Designing a helical minibinder against a bacterial HepT-like protein

The site on this bacterial HepT-like domain-containing protein posed a problem of mixed chemistry. Its helices and loops placed aromatic and aliphatic side chains among charged and hydroxyl-bearing ones, so a binder had to cover greasy surface while accommodating the polar groups beside it. All structures and binding outcomes here were computed, and none was measured.

Target sequence: MYHKAILNKVEFEIEQVDKLLNKYEDLIKRCEEKEPELVELTALASVLHSFYNGIENIFLVIAKGIDGEKPNGSNWHKELLVQMRESNDKRKEIISKDSKEKIKDYLGFRHFYRHSYSFYLDWKEMKDLVLSLLDVWNQIKAELNDFANSLK

Starting binder, 90 residues: MNLEDVEKLAKKIVKYLEEIKEKMHEVEKSDDEDSEEKLEKLDDKMDQLMELMLGLFEIFEEGKKNGGKITKESEKEVKKLEEMMDKIMN

The binder faced the target with helices 1 and 2. Each round made replacements in the working design, the best binder so far, and was compared with it.

1. A10→M and M24→D, both in helix 1, left the ranking about level and were not kept. M10 rested against target V39, which alanine had only grazed, and D24 exchanged methionine's packing on target R114 for a salt bridge. Binder K11 and H25 lost some packing, so gains and losses may have cancelled.

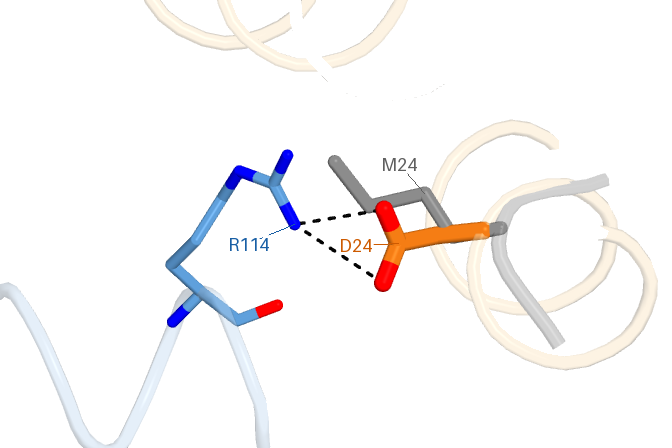
M24→D beside target R114, with the old binder laid onto the new pose, the old side chain gray, the new one orange and target residues blue. These views use one predicted model apiece and draw its polar contacts as dashes; only those that persist from model to model count as bonds in the text.

2. E22→Q with M24→I scored about the same as the working design, which stayed in place. Neither residue at binder position 22 held a steady contact. The shorter, branched I24 only brushed target R114 and H115, suggesting that methionine's packing there was dispensable.

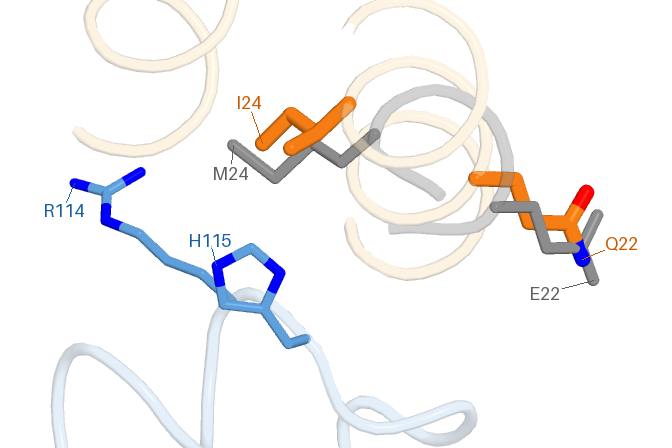
M24→I and E22→Q, with target R114 and H115.

3. A10→K and L54→V ranked far worse and were dropped. The variant could not be placed reliably, so its contacts were unknown. In helix 2, L54 had nestled against target Y24, A43 and S46. Valine may have been too short to fill that space, although the lysine introduced near target V39 could also have contributed.

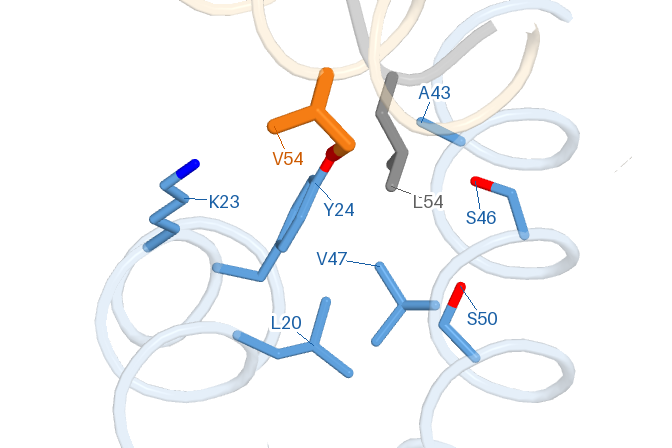
L54→V among target residues including Y24, A43 and S46.

4. V14→W and F60→R underperformed in silico and were discarded. W14 reached target L121, which valine had hardly touched. R60 formed a salt bridge with target E37 and stayed against target V39, but binder F57 lost its contact with that valine. Either new side chain may have disturbed the neighboring fit.

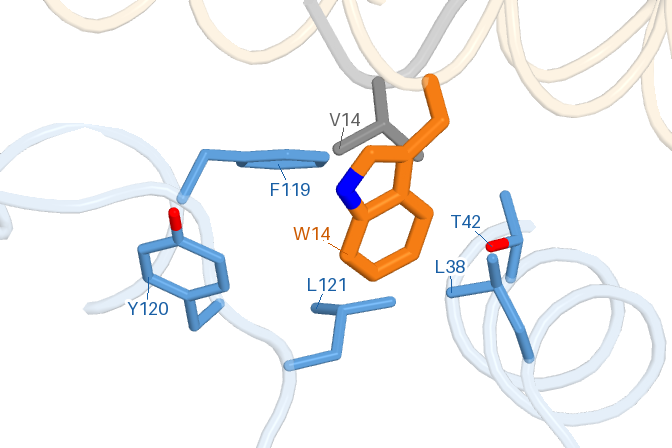
V14→W near target T42, F119 and L121.

5. L17→F with E61→Y was expected to hurt binding, and the working design stood. The larger F17 lay against target Y113 instead of target F119. Y61 gave up glutamate's salt bridge with target R30 and merely skimmed target D26. Relief from the like charge of target E40 apparently did not offset these changes.

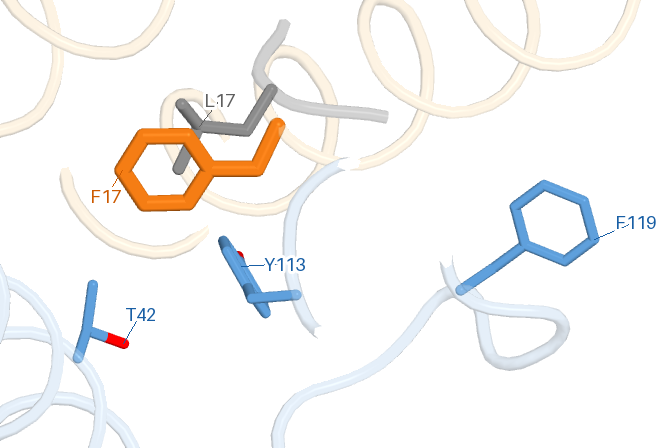
L17→F with target T42, Y113 and F119.

6. E58→L and E61→R, both in helix 2, scored below the working design and were set aside. L58 packed against target K23 and Y24 but could not make glutamate's salt bridge and hydrogen bond to them. R61 found no steady partner. As in round 5, the bridge to target R30 was gone, hinting that an acid suited binder position 61.

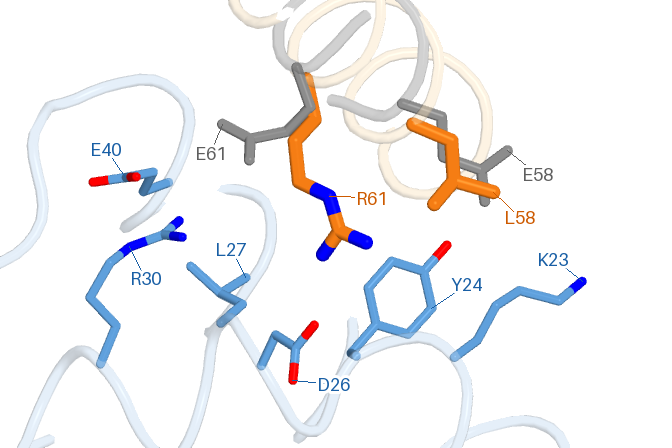
E58→L and E61→R near target K23, Y24, D26, R30 and E40.

7. D43→R and F60→Y made no clear difference in silico and were not adopted. R43 lost aspartate's salt bridge with target R110 and made no lasting contact. Y60 kept the ring against target E37 and V39, adding a hydrogen bond to the glutamate. Either both changes were mild or one offset the other.

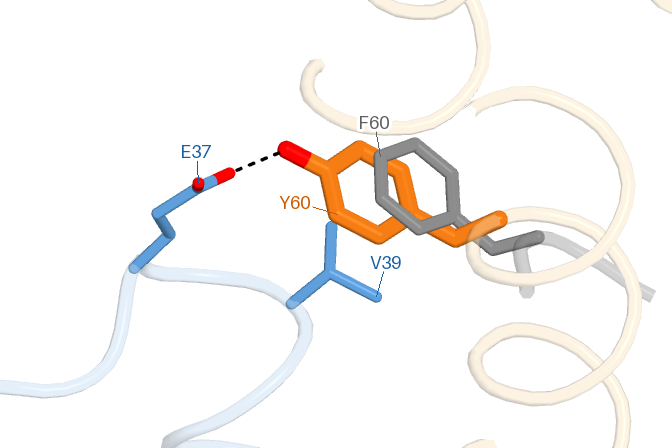
F60→Y against target E37 and V39.

8. With D43→N and L54→E, the binder was far less likely to bind, by the model, and both were rejected. No trustworthy pose emerged. The neutral N43 could not form the bridge to target R110, but round 7 had tolerated that loss. Suspicion therefore fell on E54, which put a charge where leucine had met target Y24 and A43.

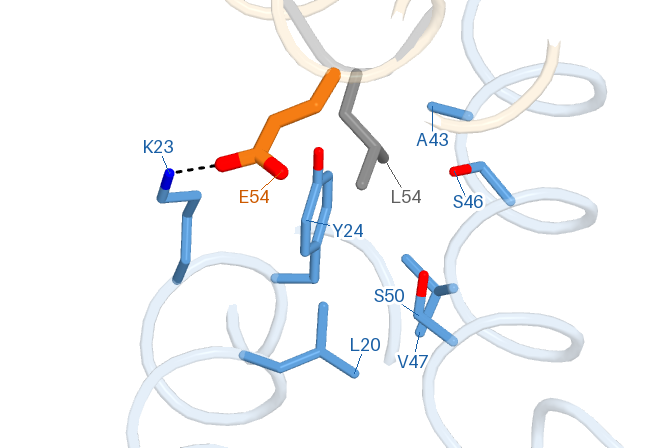
L54→E among target residues including Y24, A43 and S46.

9. M50→R and L54→N underperformed by a wide margin in silico and were abandoned. The predicted arrangement was again too uncertain to read. M50 had lain across target S46, H49 and F119, a helical turn from L54. Making both positions polar probably removed much of the interface's hydrophobic center.

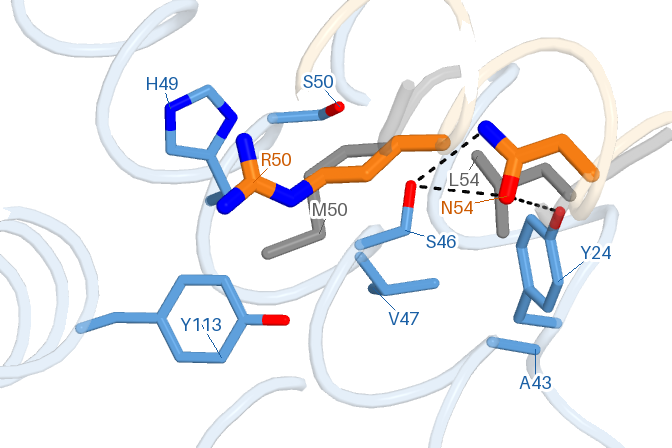
M50→R and L54→N with target residues including Y24, S46, H49 and Y113.

10. M24→L and F57→V ranked worse, leaving the working design unchanged. L24 had no steady contact. V57 still touched target Y24 and A43 but no longer reached target L27, V39 or E40. Since binder position 24 had tolerated earlier changes, losing the broad ring was the likelier cause.

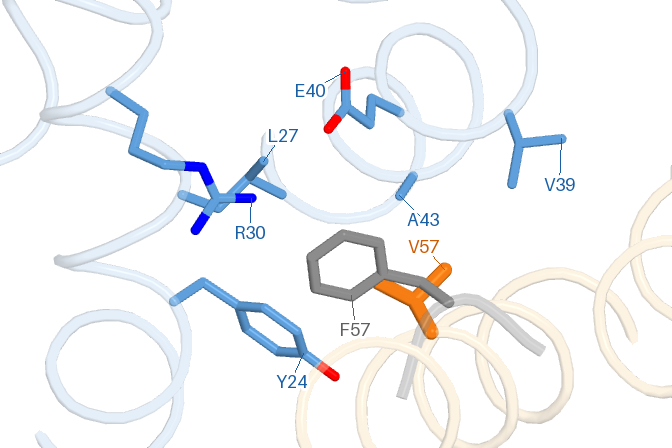
F57→V with target Y24, L27, R30, V39, E40 and A43.

11. M24→I with M53→D outperformed the working design in silico and replaced it. I24 packed on target R114, as methionine had, and binder E28 gained a salt bridge to that arginine. M53 had leaned on target T42, whereas D53 hydrogen-bonded to target S46, its carboxylate suiting the serine hydroxyl. Round 2 had included I24 without benefit, pointing toward D53 or the combination.

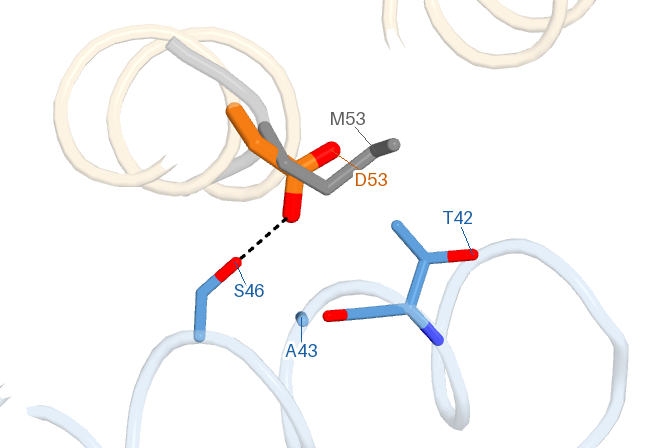
M53→D beside target T42, A43 and S46.

12. E28→D and K64→M scored far below the new working design and were not retained. The shorter D28 kept a hydrogen bond to target H115 but lost the bridge to target R114. M64 gave up lysine's bridges to target E37 and E40 and found nothing in their place. Charge pairs vanished at both ends of the interface, plausibly explaining the large drop.

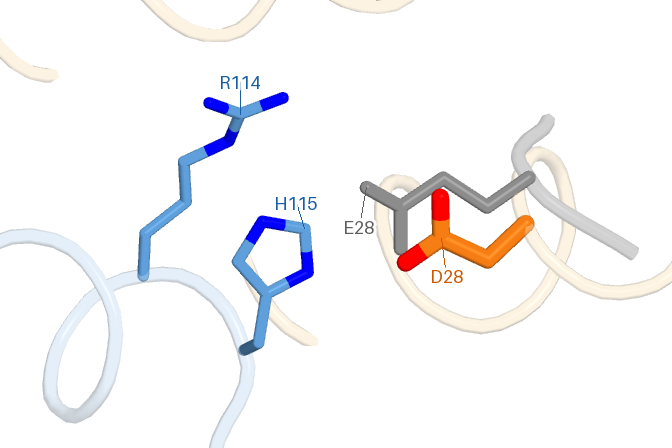
E28→D with target R114 and H115.

13. K21→L and E58→M were expected to help binding, and both entered the working design. L21 traded lysine's hydrogen bond to the backbone of target Y113 for wider packing across target Y113, R114 and F119. Binder H25 gained hydrogen bonds to the nearby target backbone. M58 stayed against target K23 and Y24 without glutamate's polar bonds. Better nonpolar coverage may have outweighed those losses, though neither replacement was tested alone.

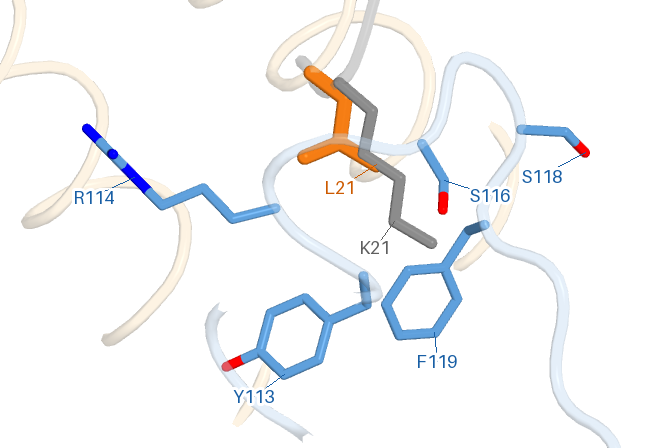
K21→L with target Y113, R114, S116, S118 and F119.

14. E7→Y and E26→D, both in helix 1, ranked worse and were left out. Y7 touched target V39 just as glutamate had, and binder position 26 remained away from the target. These local contacts did not explain the decline. Elsewhere, binder E18 lost contacts with target S118 and F119, and binder H25 lost a backbone hydrogen bond.

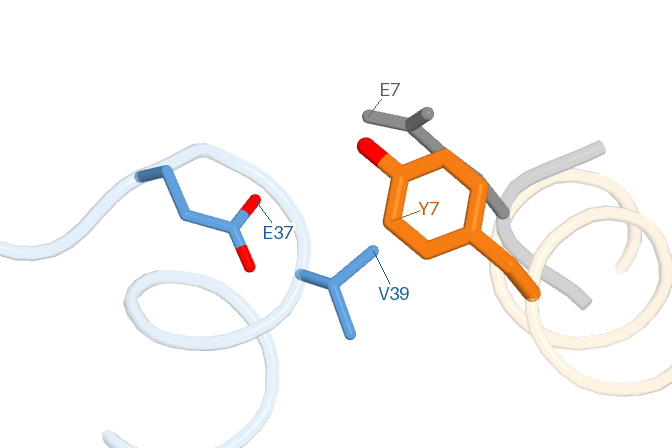
E7→Y beside target E37 and V39.

15. L21→Q and M50→P made binding less likely, by the model, and neither was carried forward. Q21 hydrogen-bonded to the backbone of target Y113, as lysine once had, but surrendered leucine's packing. P50 fell short of target F119 and may have strained helix 2. Binder L17 and E18 also lost touch with target F119, suggesting that covering this ring mattered.

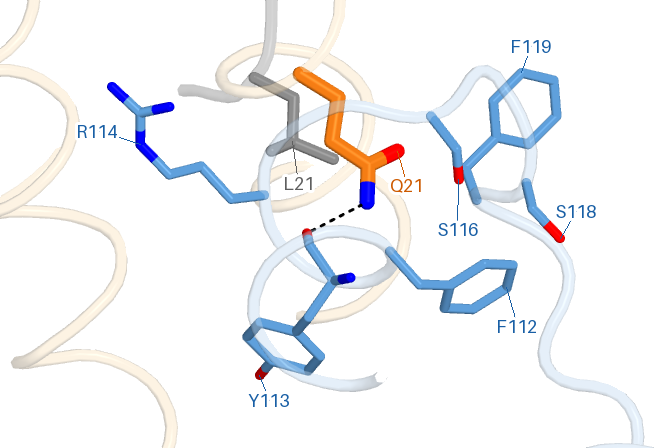
L21→Q near target residues including Y113, R114 and F119.

16. L54→D with M58→Q scored far below the working design and was discarded. No dependable pose was obtained. L54 had contacted target Y24, A43 and S46, while M58 had covered target K23 and Y24. Every variant lacking L54 had fared this badly, strongly implicating the leucine, although each carried a second replacement.

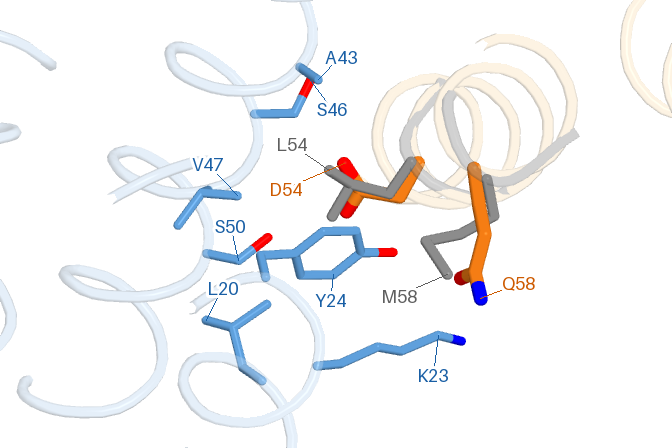
L54→D and M58→Q near target K23, Y24, A43 and S46, with the variant laid onto the earlier design's pose.

The best design came from round 13 and carried K21→L, M24→I, M53→D and E58→M. It ranked far better than the starting binder and had a confidently predicted interface.

Final binder: MNLEDVEKLAKKIVKYLEEILEKIHEVEKSDDEDSEEKLEKLDDKMDQLMELDLGLFMIFEEGKKNGGKITKESEKEVKKLEEMMDKIMN

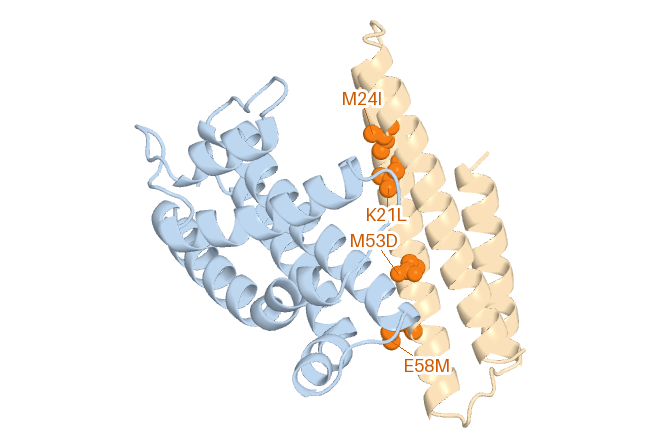
The whole final complex, with the target pale blue, the binder pale orange and side chains differing from the start shown as orange spheres.

Overall, the predictions favored a hydrophobic center with matched polar groups around it. On helix 2, that meant L54 against target Y24, A43 and S46, flanked by the flexible M50 and the broad ring of F57. On helix 1, it meant L17 and L21 covering target F119, with L21 also reaching target Y113 and R114. The best design also paired D53 with target S46 and laid M58 across target K23 and Y24.

At the edges, the predictions favored a long acid at binder position 28 for target R114, an acid at 61 for target R30, and a base at 64 for target E37 and E40. Binder positions 24 and 43 appeared more forgiving. The changes to avoid, with the caution that all were tested in pairs, were a smaller or polar side chain at 54, arginine or proline at 50, loss of the ring at 57, and removal of the charge pairs at 28, 61 and 64.